Side-chain changes in a nanobody directed at an IS200/IS605 family transposase

The starting design is a 113-residue nanobody, modelled against an IS200/IS605 family transposase from Bacillota, whose sequence here may represent a single domain.

Target sequence: MDGYKKNSHAVYDIKYHVVWVTKYRYKVLYGQIAISTKELIRQGCEAKGTTILQGSVGKEHIYLLLSCPPSLAPSKILQYLKERSSRLLQDQFPELKKKYWGQHLWAKGYFCASVGRVDEETIRNYIAKQSSEEKNETFRIEE

Starting nanobody: QVQLQESGGGLVQPGGSLRLSCAASGTIVRKNDMGWYRQAPGKERELVASIFKFGITDYAESVEGRFTISRDNVKNTLYLQMNSLKPEDTAMYYCRDENSGSWGQGTQVTVSS

Backbone model:
Amino acid sequence: MDGYKKNSHAVYDIKYHVVWVTKYRYKVLYGQIAISTKELIRQGCEAKGTTILQGSVGKEHIYLLLSCPPSLAPSKILQYLKERSSRLLQDQFPELKKKYWGQHLWAKGYFCASVGRVDEETIRNYIAKQSSEEKNETFRIEE
Amino acid sequence: QVQLQESGGGLVQPGGSLRLSCAASGTIVRKNDMGWYRQAPGKERELVASIFKFGITDYAESVEGRFTISRDNVKNTLYLQMNSLKPEDTAMYYCRDENSGSWGQGTQVTVSS
Repeated sequence: MDGYKKNSHAVYDIKYHVVWVTKYRYKVLYGQIAISTKELIRQGCEAKGTTILQGSVGKEHIYLLLSCPPSLAPSKILQYLKERSSRLLQDQFPELKKKYWGQHLWAKGYFCASVGRVDEETIRNYIAKQSSEEKNETFRIEE
Repeated sequence: QVQLQESGGGLVQPGGSLRLSCAASGTIVRKNDMGWYRQAPGKERELVASIFKFGITDYAESVEGRFTISRDNVKNTLYLQMNSLKPEDTAMYYCRDENSGSWGQGTQVTVSS
């Protein structure tokens, strides 16, 4: 059965509910900053081969439901997204650089939990409800 | 209506440890953003550690790696474990419920040699 190595390399979804917050919980992610944050996260996910199934940019937090290839640890994806967005947002928005004194935009800690098929709809609805109630920037799965 | 009571402060030598407790009533520690602050004489009150929804924590850089914020949801109590204490950690320590803005009365921590 050597012709079935394709099955041993088949990509299967691993879905993660991920949350992180701004350092000091400052409510800085609004207006153009929120729009840019959304785009930087989208670009970073695309570059790492991950898919945003649902997401929200709140004023002081990021909620994502991600689909990740099994070969890529979610901690590595988060490190990349957080480090890249912190640097690029502070370069683009001097008021952020001033408020954080050029230091980290994001708190070091984060939440990450794998998501089974039963829990996925609940998490999607939770993220959507947060976005609607707070008028957060949201991610579209498609255009 | 929200009441916060700190305890566990005291006098300790440099390098020592203390655990502060904040017993809460009129609020649910698990559901709210909670924080520990400190105020040294002649200085402004500063954030030391926070715990947010989903258990996400944040620390002032001066205490990172030495202090740990945690909570006991059964006892409705917030904790601050302080290790490797330094004279610069000497301050009155306050618990805060970030959602209500309520403060505790404070507990004194003195690190002295």

Numbering is sequential along each chain and follows no antibody scheme. Nothing was measured in the laboratory: all structures and effects are computed predictions.

The nanobody sits mainly on its CDR2. There, F54 lies against target strand residues H17, V19, Y63 and F111 and helix residue Y126, while I56 covers target V19, V21 and G109 to F111. F52 meets target V21 and R25, and K53 hydrogen-bonds to target Y63. D58 forms a salt bridge with target K23, touches A107 and bonds to the Y24 backbone, and the backbone of Y59 bonds to target K23. Outside CDR2, D33 of CDR1 pairs with target R25, and framework L47 rests against target Y24.

Each round changes the template, meaning the best design so far, and is compared with it.

1. Y59W/N99D. Predicted binding surpasses that of the template. Position 59 in CDR2 moves its backbone hydrogen bond from target K23 to K108, and the larger indole ring lies against K108. Nearby, D58 trades its bond to the target Y24 backbone for one to the K108 backbone, and T57 gains a backbone-to-backbone bond with target G109. D99 in CDR3, like the asparagine before it, has no steady contact. Closer pairing with this target loop may explain the gain, although neither change is tested alone. Both are carried forward.

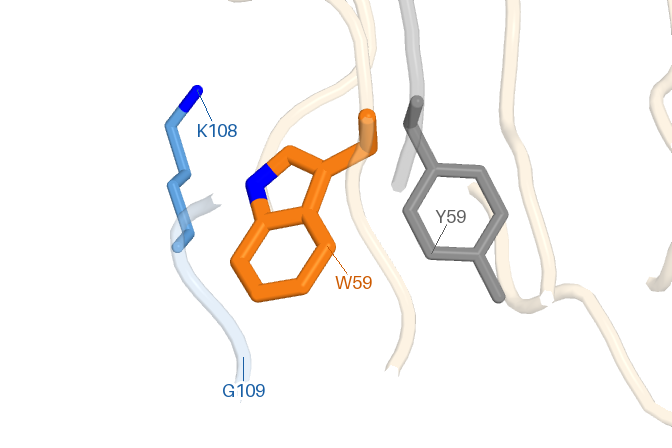
Y59W beside target K108 and G109, with the old side chain gray, the new one orange and target residues blue. The close-ups each come from a single predicted structure, whose polar contacts are dashed; some don't hold up in repeat predictions, and the text doesn't count them.

2. D33K/W59I. The computed change in binding is a large decrease, and the model cannot place the nanobody reliably. Lysine puts a positive charge where D33 paired with target R25, and isoleucine removes the ring that lay against target K108. Charge repulsion is a plausible cause, but either change could contribute. The template is unchanged.

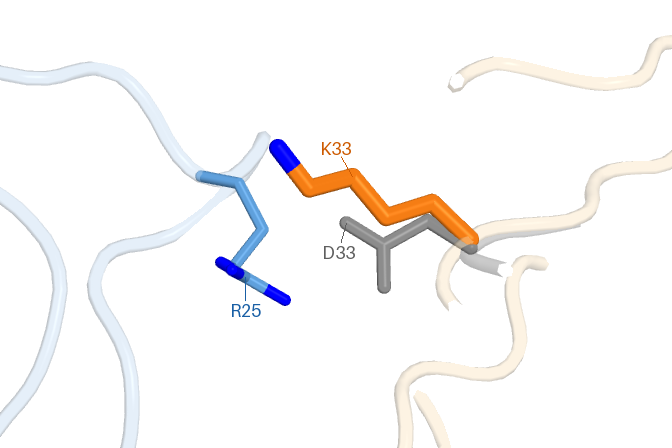
D33K near target R25, with the variant laid onto the template's pose.

3. I28D/I56V/E98Y. This variant is expected to bind much more strongly than the template. In CDR3, Y98 now lies against target R25, where glutamate made no steady contact, and D99 gains a salt bridge to the same arginine. The smaller V56 gives up target V21 but keeps V19 and G109 to F111, while K53 loses target Y63. Position 28 in CDR1 has no steady contact before or after. Surrounding the arginine with an aromatic ring and a second carboxylate is the likeliest benefit, though the changes are not separated. All three enter the template.

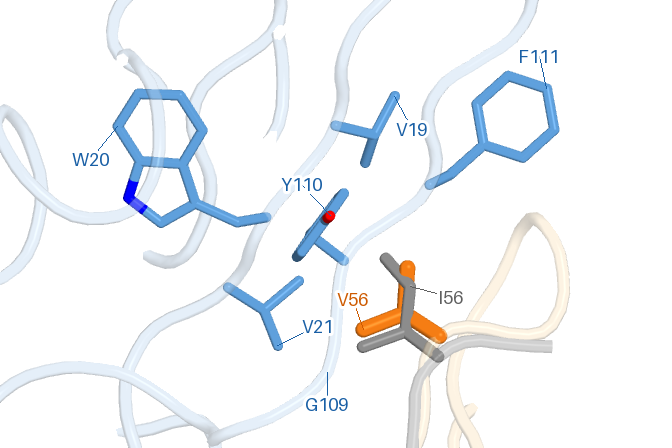
I56V among target V19, W20, V21, G109, Y110 and F111.

4. F52G/Y98L. The prediction has this pair underperforming the template by a wide margin. F52 lay against target V21 and R25, and Y98 against R25; glycine and leucine only graze the arginine. The nanobody shifts, losing the T57 backbone bond to target G109 and bringing D33 near the like-charged target E60. The two rings probably help hold the pose around R25. Neither change is kept.

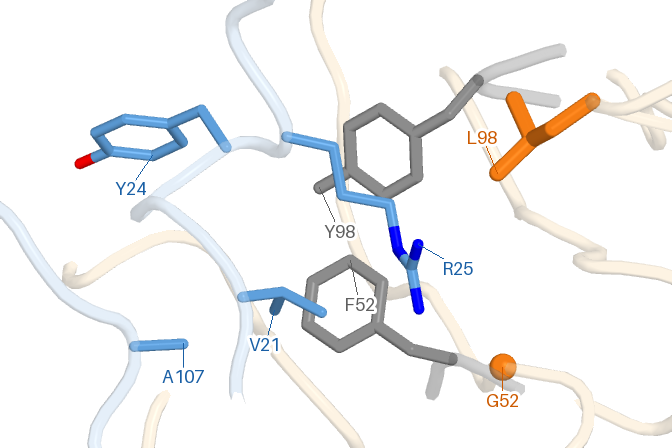
F52G/Y98L with target V21, Y24, R25 and A107.

5. D33T/F52Y. Modelled binding trails far behind the template's, with no dependable pose. Threonine cannot replace the salt bridge from D33 to target R25, and tyrosine adds a hydroxyl to a ring that sat against the nonpolar target V21. Either could be costly, and the template stands.

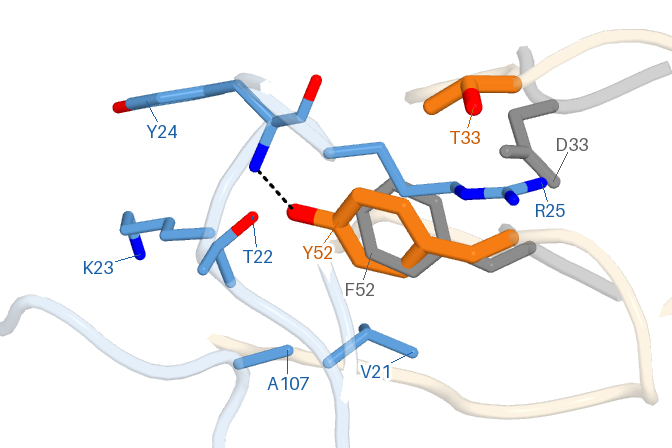
D33T/F52Y with target V21 to R25 and A107.

6. N32R/T57E. The prediction is an increase in binding. Position 32 in CDR1 has no steady target contact as either residue, and E57 keeps the backbone bond to target G109 that threonine made. The contacts do not explain the improvement. Both changes join the template.

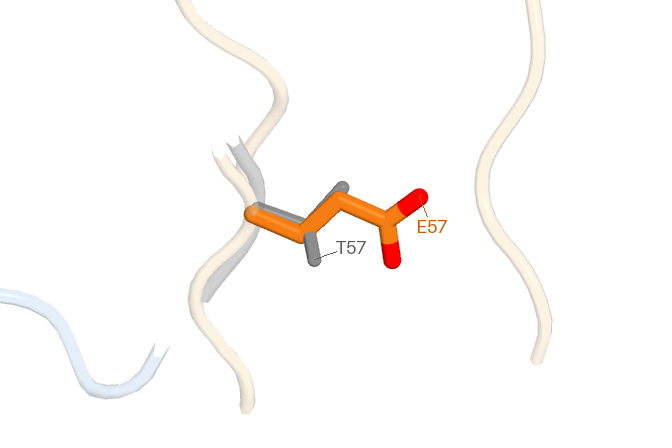
T57E, with no target residue close enough to be drawn.

7. D33T/F54T. Much weaker binding is expected than for the template, and no reliable placement emerges. Besides removing the charge that pairs with target R25, the variant replaces F54 with a small polar residue. Threonine presumably cannot span the largely hydrophobic patch of target H17, V19, Y63, F111 and Y126. The pair is discarded.

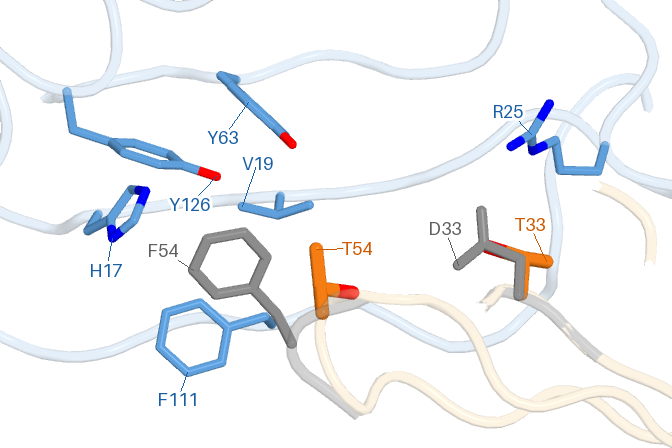
D33T/F54T laid onto the template's pose, with target H17, V19, R25, Y63, F111 and Y126.

8. W59R/D99S. The variant ranks far below the template in predicted binding, and its position on the target is uncertain. Arginine puts a positive charge where tryptophan lay against target K108, and serine removes the CDR3 salt bridge to target R25. Both changes make the nanobody more positive opposite basic residues, which may account for the loss. Neither is retained.

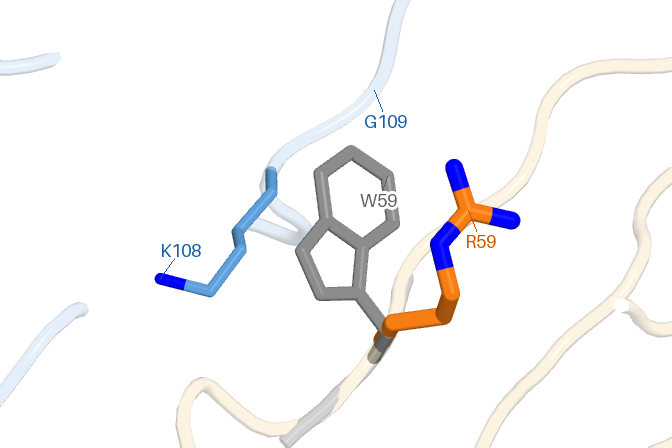
W59R laid onto the template's pose, beside target K108 and G109.

9. D33E/F54G/D58M. Computed binding falls well short of the template's, without a trustworthy pose. Glutamate keeps the charge facing target R25 but lengthens the side chain, and glycine strips away the F54 ring. Methionine can reproduce neither the D58 salt bridge to target K23 nor its hydrogen bond to the K108 backbone. With so much altered, tolerance for E33 alone remains unknown. The template stays.

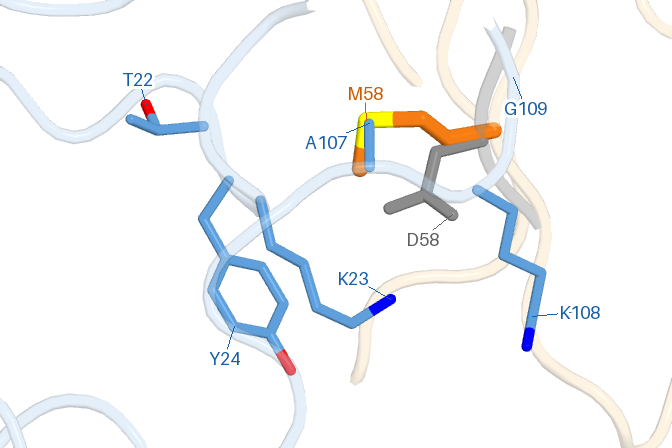
D58M laid onto the template's pose, with target T22 to Y24 and A107 to G109.

10. F52L/F54Y/Y98H. Predicted binding drops sharply, and the model finds no convincing arrangement. Leucine and histidine replace the rings against target R25 with smaller groups, while tyrosine brings a hydroxyl to the patch around target V19 and F111. Each change is chemically modest, so the joint result suggests that a close fit matters in at least one of these places. None is adopted.

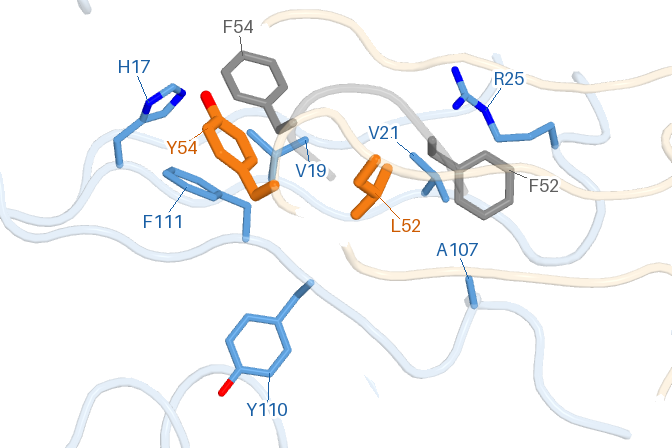
F52L/F54Y with target H17, V19, V21, R25, A107, Y110 and F111.

11. E57R/Y98F. This variant will presumably bind far more weakly than the template. R57 preserves the backbone bond to target G109, but F98 makes only glancing contact with target R25, where tyrosine lay against it. The tyrosine hydroxyl may help seat the ring. Alternatively, reversing the charge at 57 may be unfavorable at a site bearing target K23 and K108. The template is retained.

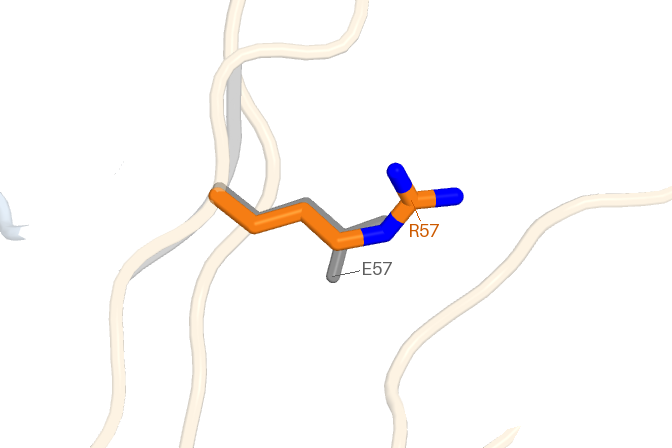
E57R, with no target residue near enough to appear.

12. K53R/F54E. In the model, the template outperforms this pair by a large margin. R53, like the template's lysine, sits near the like-charged target R25. E54 still touches target V19 and Y63, and gains a hydrogen bond to Y63 and a salt bridge to R25, but loses H17, F111 and Y126. Y98 and D99 both lose hold of target R25. The new polar bonds apparently do not repay the lost aromatic and CDR3 contacts. Both changes are dropped.

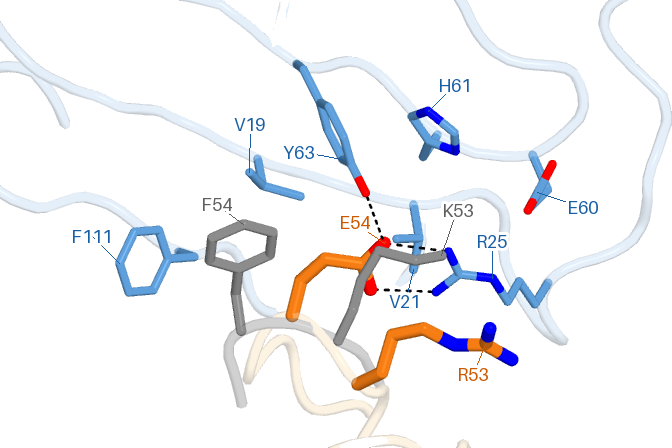
K53R/F54E with target V19, V21, R25, E60, H61, Y63 and F111.

13. D33G/Y98E/D99E. Predicted binding lags far behind that of the template. G33 scarcely reaches target R25, E98 touches it without forming a salt bridge, and E99 has no steady contact. The pose shifts, and E57 loses its backbone bond to target G109. Both salt bridges to R25 are gone despite two acids in CDR3, suggesting that placement matters as well as charge. The template is unaltered.

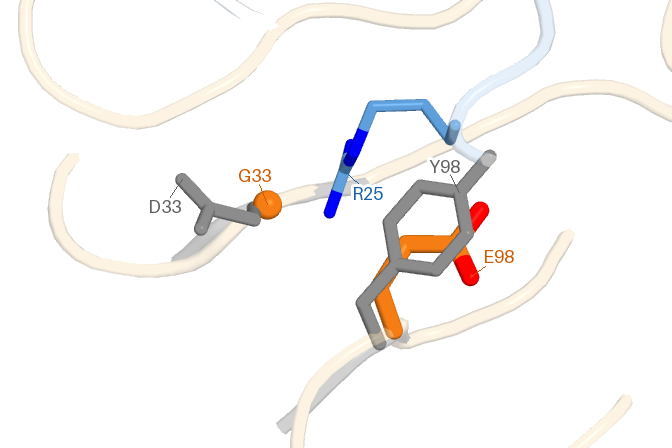
D33G/Y98E at target R25, with the old binder laid onto the new pose.

14. D28I/W59Y. The computed effect is a large loss of binding. Both changes restore starting residues, and position 28 still has no steady contact. Y59 leaves target K108 and returns its backbone bond to K23. As the nanobody shifts, D58 returns to the target Y24 backbone, and V56 and E57 lose target G109. This largely reverses the rearrangement of round 1 and points to W59 as supporting it, although an indirect role for D28 is not excluded. The template keeps both residues.

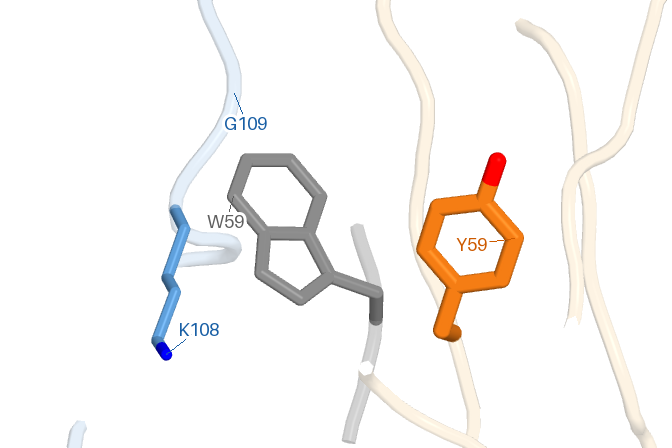
W59Y beside target K108 and G109.

15. F54Y/Y98S. Binding is expected to be much weaker than the template's, and the pose is unresolved. Serine removes the ring against target R25, while tyrosine again adds a hydroxyl where F54 met target H17, V19, Y63, F111 and Y126. As in round 10, position 98 also changes, so the cost of the hydroxyl itself is unknown. Neither change goes forward.

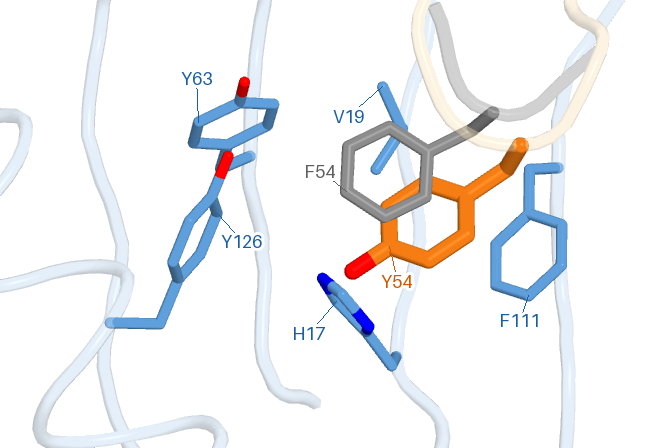
F54Y among target H17, V19, Y63, F111 and Y126.

16. D33N/D99V. The variant stands far below the template in modelled binding and cannot be placed with confidence. Both salt bridges to target R25 lose their acid. Asparagine nearly preserves the shape of aspartate, so the result is consistent with a need for charge, although valine at 99 could be responsible by itself. The template holds.

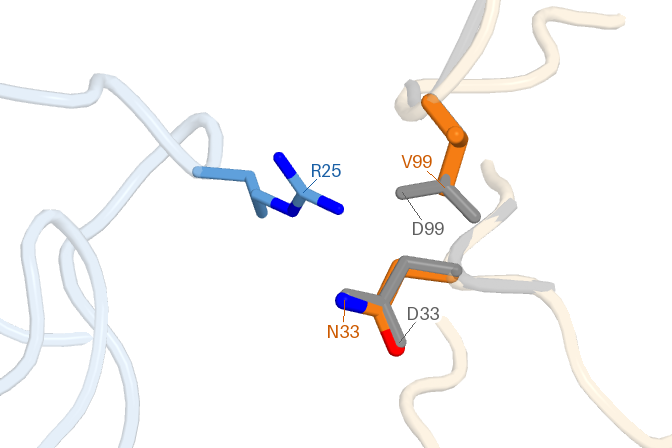
D33N/D99V near target R25, laid onto the template's pose.

17. D33Y/D58Q/D99Q. Predicted binding is far below the template's, again with no reliable pose. The changes remove the acids that paired with target R25 and K23. Tyrosine and glutamine can form hydrogen bonds but carry no balancing charge, which probably leaves this basic loop poorly matched. None is kept.

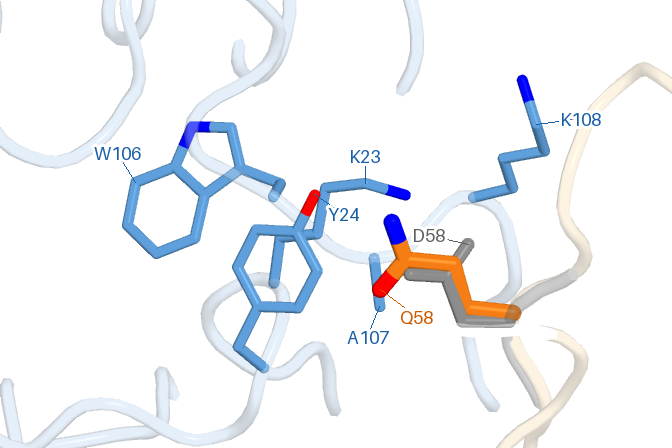
D58Q laid onto the template's pose, with target K23, Y24 and W106 to K108.

The best design overall is the template from round 6, carrying I28D/N32R/I56V/T57E/Y59W/E98Y/N99D. It is predicted to bind far better than the starting nanobody, and its interface is modelled with confidence.

Final nanobody: QVQLQESGGGLVQPGGSLRLSCAASGTDVRKRDMGWYRQAPGKERELVASIFKFGVEDWAESVEGRFTISRDNVKNTLYLQMNSLKPEDTAMYYCRDYDSGSWGQGTQVTVSS

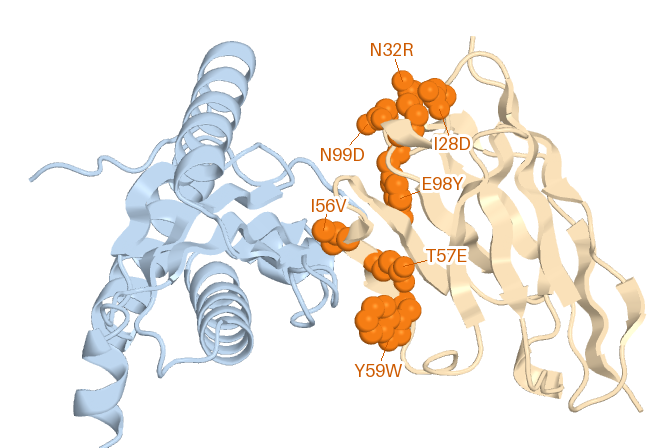
The whole final complex, with the target pale blue, the binder pale orange and side chains that differ from the start as orange spheres.

The predictions favor a binder that serves three parts of this target, with the caution that every round combines changes. Target R25 is best met by aspartates at binder positions 33 and 99, together with the rings of F52 and Y98. The patch of target H17, V19, Y63, F111 and Y126 suits phenylalanine at 54, with the small hydrophobic V56 alongside. The target loop from A107 to G109 favors tryptophan at 59 against K108, a backbone bond from 57 to G109, and aspartate at 58, which also pairs with target K23. Framework L47 keeps its contact with target Y24. D28, R32 and the E57 side chain belong to the favored design without an evident contact role.

The predictions argue against neutralizing or reversing the acids that face target R25 and K23, shrinking the aromatic side chains, or putting a polar residue at 54. Even close substitutes, such as tyrosine for phenylalanine or glutamate for aspartate, appear only in variants with much weaker predicted binding and should not be assumed interchangeable.